User: A lone methionine sits on the strands that form this site on the cadherin domain of human protocadherin alpha-12.

The target is: REREQKVPVSESAPLDSHFPLEGASDADIGVNSLLTYALSLNENFELKIKTKKDKSILPELVLRKLLDREQTPKLNLLLMVIDGGKPELTGSVQIQITVLDVNDNGPAF

The starting minibinder is: SEEEEEDDGKKIKIRIFDPEELEEILGPEAAEKAKEFQVIIVKVGDDDDFEEEIRKKARKIQEKFREFFEEYMEEKEKEEKKKKS

In silico complex, binder last:
């Protein structure tokens, strides 16, 4: 009923970075489907909707203002998804943005 | 602002509604609450069905906005209480 997605984001992430919201992906869009997405306003992220080849809809967060871990180490966003045809897909997703220290803690390999 | 994406033989229309458009479709109460959100409506199919489908679903959209808005405000209130010493 309530869904939550954690999105770790490096504080050094560049502008226009894309962060897929898997928990809000709708894989089954019927003919003449109507979906409403509403993301709570915030200073850093813009909501974008990407379509995939299998006709699924993937909402994404796009970074538009650089993150500041000192001011906002965690950012909580609410994404509402309203499906006019499939009410079981209507719901909300709590998006917890965790701002990570710069990935300068050494190479992954 | 409006964005169109074409995929296969059916067009997927992505429309971002500004506050004035939301007020006409959802009514002033829901439109005021929607100002706290970035709203994108996605339609698969012809444009002729788009506006009629939204109007037909407007009451459900309004009710869901109200329900989710109250949930959002409750979580904000909880976060504020945790910050108060």
């Amino acid at each position: 009923r309530e869904r939550e997605q954690k999105v770790p984001v490096s504080e050094s992430a560049p502008l226009d970075s894309h962060f897929p919201l898997e928990g809000a992906s709708d894989a089954d869009i019927g003919v003449n489907s109507l979906l409403t997405y509403a993301l709570s306003l915030n200073e850093n992220f813009e909501l974008k909707i990407k379509t995939k080849k299998d006709k699924s809809i993937l909402p994404e967060l796009v970074l538009r203002k650089l993150l500041d871990r000192e001011q906002t180490p965690k950012l909580n966003l609410l994404l509402m998804v309203i499906d006019g045809g499939k009410p079981e897909l209507t719901g909300s997703v709590q998006i917890q943005i965790t701002v990570l220290d710069v990935n300068d803690n050494g190479p992954a390999f | 602002s409006e964005e169109e994406e074409e995929d296969d033989g059916k067009k997927i229309k992505i429309r971002i509604f500004d506050p004035e458009e939301l007020e006409e479709i959802l009514g002033p109460e829901a439109a005021e609450k929607a100002k706290e959100f970035q709203v994108i409506i996605v339609k698969v199919g012809d444009d002729d069905d788009f506006e009629e489908e939204i109007r037909k679903k407007a009451r459900k959209i309004q009710e869901k906005f109200r329900e989710f808005f109250e949930e959002y405000m409750e979580e904000k209130e909880k976060e504020e209480k945790k910050k108060k010493s």

How should I read the results?

Advisor: Structures and binding effects alike are model predictions, so experiments could show something different. Each mutant is compared with the baseline, the best design so far. Swaps are always in the binder, and the residues they touch are the target's.

User: What about V44N with F68E? V44 touches target I29 and pairs backbones with N32 and S33, while F68 covers M80, T90, G91 and S92.

Advisor: Predicted binding is about level, so the baseline stays. N44 keeps its partners and hydrogen-bonds to the G30 backbone, while E68 retains M80 and hydrogen-bonds to S92. Polar gains may offset lost packing.

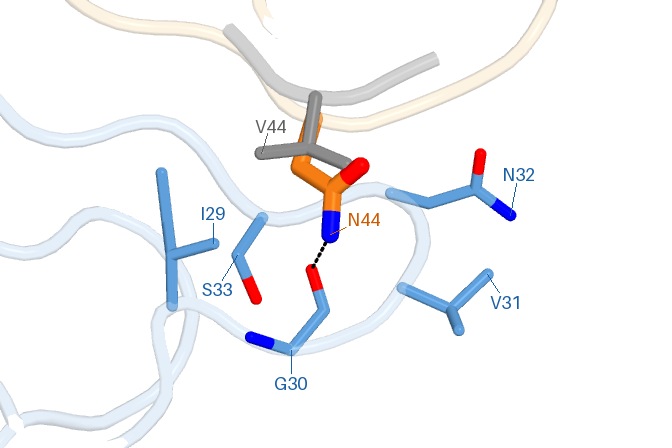
V44N beside target I29 to S33, with the old side chain gray, the new orange and the target blue. In every panel, a dashed line is a polar contact in that particular model; some don't hold up in repeat predictions, and the text doesn't count them.

User: And D49G, in a loop with no stable target contact?

Advisor: By the model, binding is about as likely, so D49 remains. Glycine also finds no partner, although binder F50 now meets target L34.

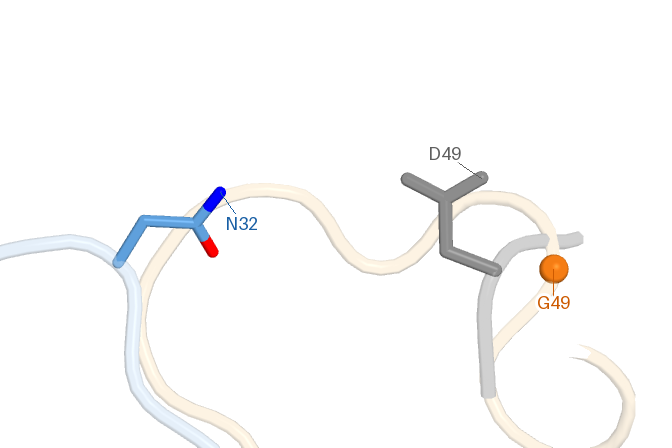
D49G with target N32.

User: Suppose E5I accompanies Q38E. E5 hydrogen-bonds to target T51, and Q38 rests on L39, bonding to the backbones of L39, F45 and L47.

Advisor: Predicted stability hardly moves, and neither swap is kept. I5 leans on T51, while E38 loses the F45 bond but packs against L47, perhaps an even trade.

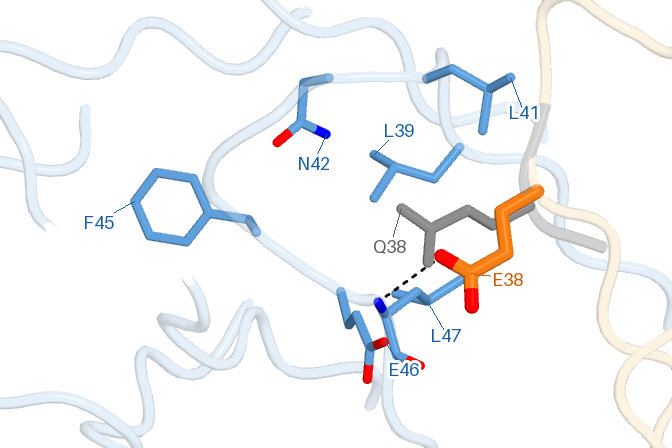
Q38E among target L39, F45 and L47.

User: E5D with K10L changes that T51 partner and a lysine grazing target V31. What happens?

Advisor: The model finds little difference, leaving the baseline in place. D5 loses T51 and only brushes K55, but L10 lies against V31 and K55, possibly compensating.

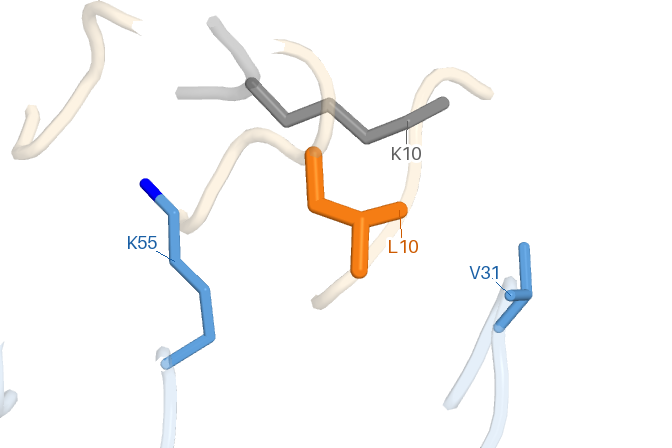
K10L with target V31 and K55.

User: How about F65I and E71R? F65 contacts target A38, M80 and I82, and E71 sits near the like-charged E2.

Advisor: The complex is predicted to be about as stable, so both are set aside. R71 forms a salt bridge with E2, while the smaller I65 scarcely reaches M80. The effects may cancel.

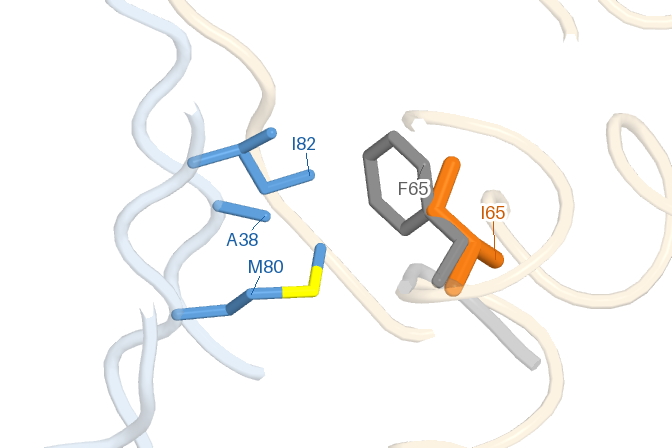
F65I facing target A38, M80 and I82.

User: What of F37M with E75D? F37 lies across target A38, L39, S40 and M80, and E75 skims Q94.

Advisor: This mutant is less likely to bind, by the model, and is dropped. M37 keeps only L39 and S40, D75 has no lasting partner, and binder E36 loses its backbone bond to target L41. The flat ring may help seat this end of the strand.

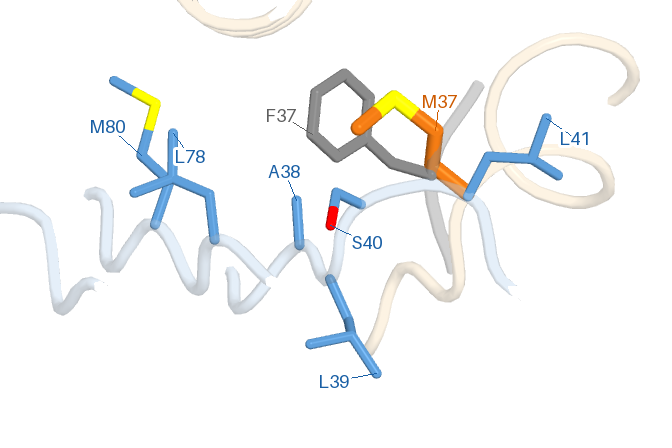
F37M near target A38, L39, S40 and M80.

User: And I41W, where isoleucine touches target L34 and T36?

Advisor: Modelled binding is essentially unchanged, and I41 stays. W41 leaves L34 but hydrogen-bonds to T36, while binder F50 picks up L34, perhaps covering the loss.

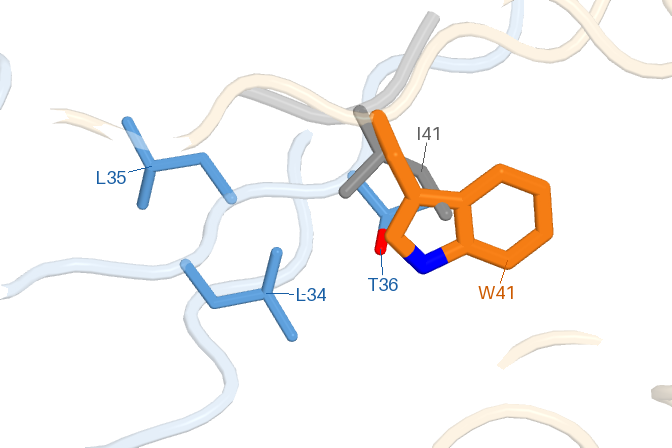
I41W alongside target L34, L35 and T36.

User: What if E5K, replacing the bond donor's partner at target T51, joins E75D at the fringe of Q94?

Advisor: The prediction is neutral, so neither carries forward. K5 merely grazes I49, and D75 still skims Q94. The T51 bond looks dispensable, and tolerance of E75D here points toward F37M as the earlier problem.

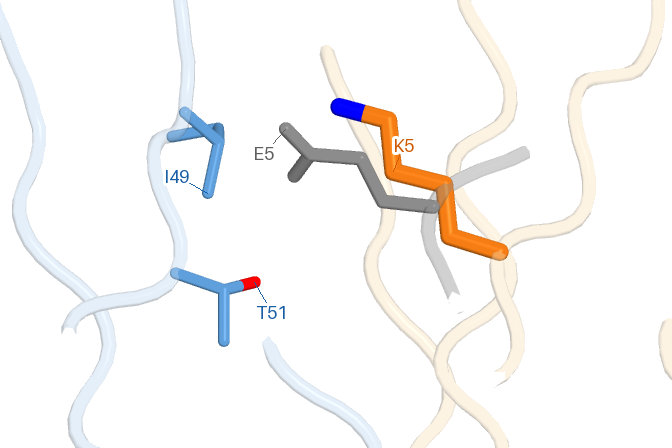
E5K near target I49 and T51.

User: Consider D7N with K64L. D7 brushes target K53, and K64 rests on I82 and T90.

Advisor: The mutant is about as likely to bind, by the model, and the baseline holds. N7 hydrogen-bonds to the K52 backbone. L64 keeps both partners, suggesting that lysine's carbon chain does the packing there.

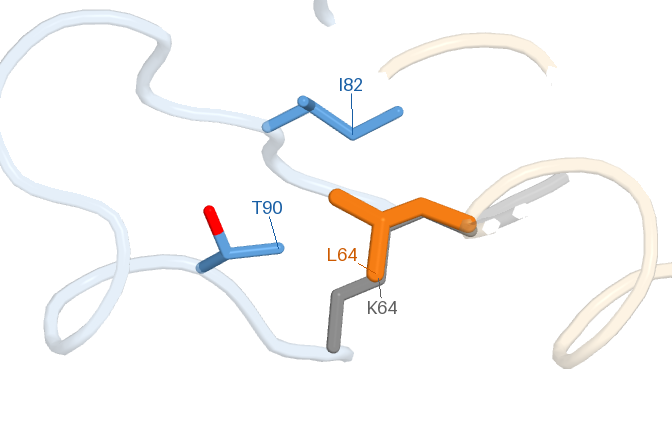
K64L against target I82 and T90.

User: How do I41K and F68L fare? I41 touches target L34 and T36, and F68 spans M80 and T90 to S92.

Advisor: Together they are predicted to destabilize the complex and are discarded. K41 gives up L34 and hydrogen-bonds to T36, while L68 trades G91 and S92 for I82. Binder Q38 also loses its bond to target F45. Both positions tolerate another swap, so the cause is uncertain, though a charge beside nonpolar L34 may be costly.

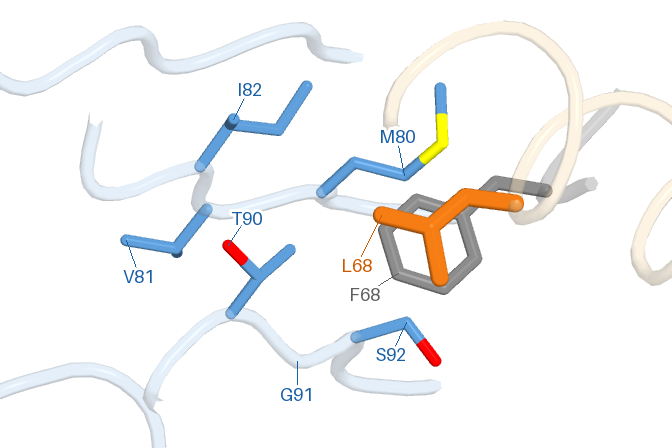
F68L amid target M80, I82 and T90 to S92.

User: And K35F with F37Y? K35 only brushes target L41, while F37 covers A38 to S40 and M80.

Advisor: By the model, binding becomes less likely, so the baseline stands. Both new residues keep the old partners, so contacts do not explain it. Tyrosine's hydroxyl might be awkward to bury, but K35F could also be responsible.

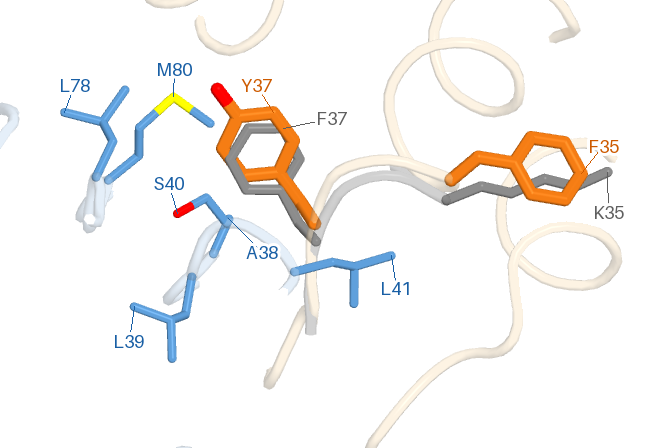
F37Y and K35F near target A38 to L41 and M80.

User: What about D7V with K57N? D7 skims target K53, and K57 contacts L34 and G84.

Advisor: The pair is predicted to stabilize the complex, and this mutant becomes the baseline. V7 settles against I29, while N57 keeps L34 and releases G84. The new hydrophobic contact is a plausible reason, though neither swap is tested alone.

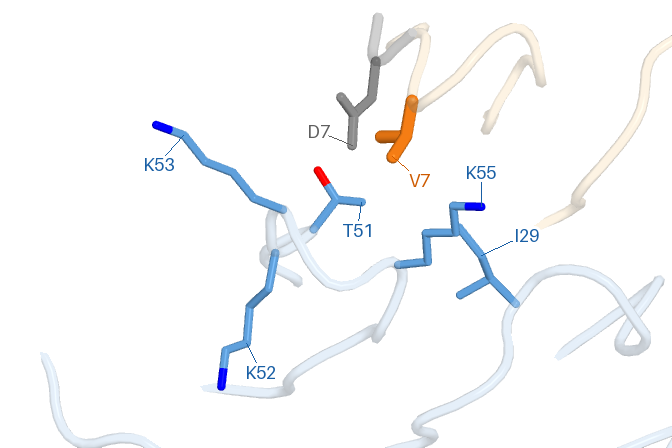
D7V with target I29, K53 and K55.

User: And A31G, in the second helix, where alanine has no regular target partner?

Advisor: This mutant is more likely to bind, by the model, so G31 joins the baseline. Glycine has no partner either. Binder E5 gains packing on target T51, while binder F37 and F65 lose M80 and A38, respectively. These shifts offer no clear explanation.

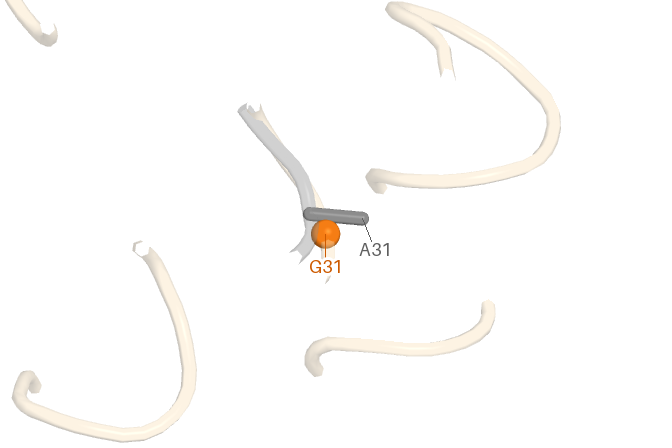
A31G, with no target residue close enough to draw.

User: What do I41M and K60F do? I41 sits on target L34 and T36, and K60 just reaches D83, G84 and P87.

Advisor: The model predicts a more stable complex, and both carry forward. M41 keeps the same partners, while F60 spreads over I82, G84, P87 and T90. The ring probably buries a largely nonpolar patch, although methionine may contribute too.

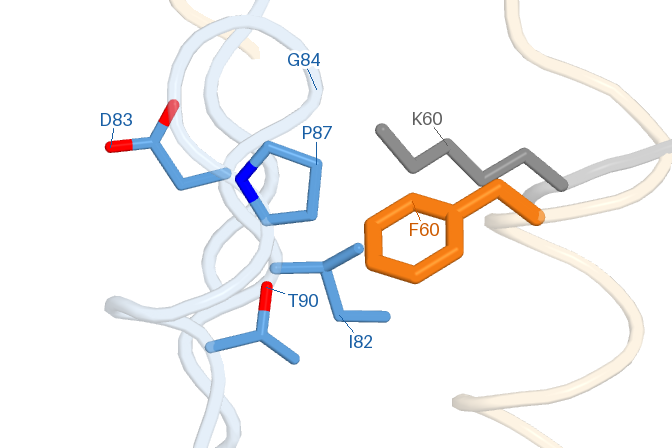
K60F beside target I82, G84, P87 and T90.

User: How about M41R with K43E? M41 contacts target L34 and T36, and K43 now only grazes S33 and L34.

Advisor: This mutant is far less likely to bind, by the model, and is rejected. Both new residues touch L34, but R41 loses T36, and binder E53 and E71 lose their contacts with target L34 and S92, respectively. Placing these charges against a leucine may be unfavorable.

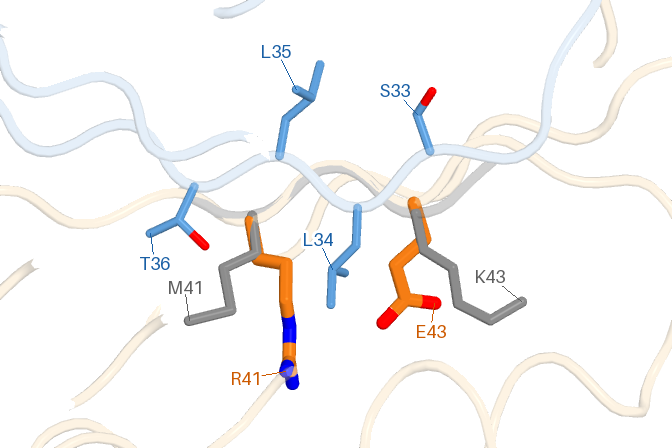
M41R and K43E along target S33 to T36.

User: And Q38E with K43V? Q38 bonds to the target backbone at L39, F45 and L47 and touches L41 and E46, while K43 skims S33 and L34.

Advisor: The swaps are predicted to destabilize the complex, so neither stays. E38 loses F45, L41 and E46, and V43 remains peripheral. Glutamate lacks glutamine's hydrogen-bond donor, but Q38E is tolerated alongside E5I, so K43V or the changed baseline may matter.

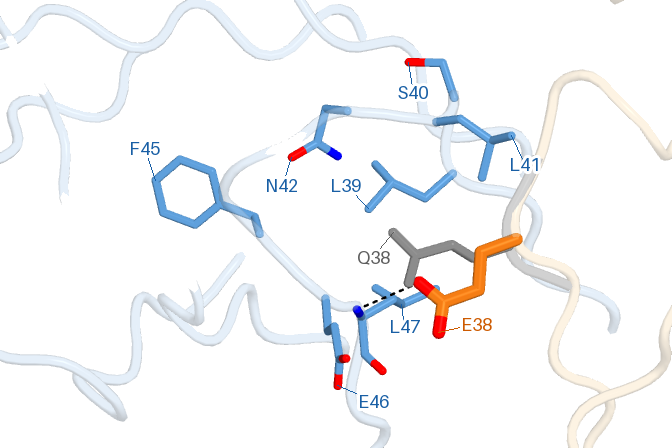
Q38E among target L39, L41 and F45 to L47.

User: What of F60Y with F69I? F60 covers target I82, G84, P87 and T90, and F69 brushes M80.

Advisor: Binding is less likely, by the model, and the baseline is retained. Y60 keeps the other partners but hydrogen-bonds to T90 instead of packing there, and I69 loses touch with the target. The hydroxyl may suit this patch poorly, or F69 may support neighboring binder F68, which loses target I82.

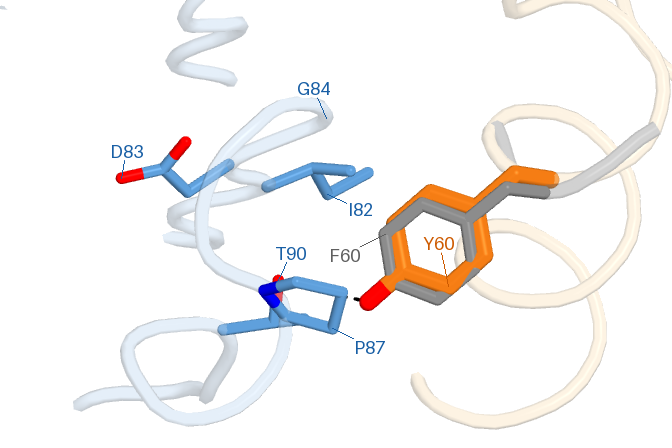
F60Y near target I82, G84, P87 and T90.

User: Which design comes out best overall?

Advisor: The one carrying D7V, A31G, I41M, K57N and K60F. By the model, it is far more likely to bind than the start, and its interface is predicted with confidence.

Its sequence is: SEEEEEVDGKKIKIRIFDPEELEEILGPEAGEKAKEFQVIMVKVGDDDDFEEEIRKNARFIQEKFREFFEEYMEEKEKEEKKKKS

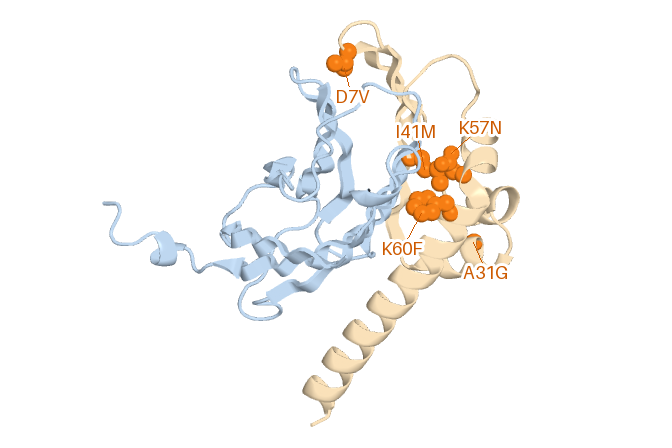
The whole final complex, with the target pale blue, the binder pale orange and side chains that differ from the start as orange spheres.

User: So what does this target want from a binder?

Advisor: The predictions favor backbone pairing between binder residues 36 to 44 and the target stretch from S33 to L41. Along that binder strand, they favor phenylalanine at 37, glutamine at 38 to reach the target backbone, and uncharged, hydrophobic side chains at 40, 41 and 42. Nearby, binder V7 meets target I29.

The binder's third helix supplies the other main surface. F50, I54 and N57 gather around target L34, while F60, F65 and F68 cover the region of target M80, I82, P87 and T90. Glycine at binder position 31 is favored for unclear reasons, and positions 5, 49 and 64 appear tolerant.

The predictions lean against a positive charge at binder position 41, methionine at 37, and tyrosine at 37 or 60, though each warning comes from paired swaps.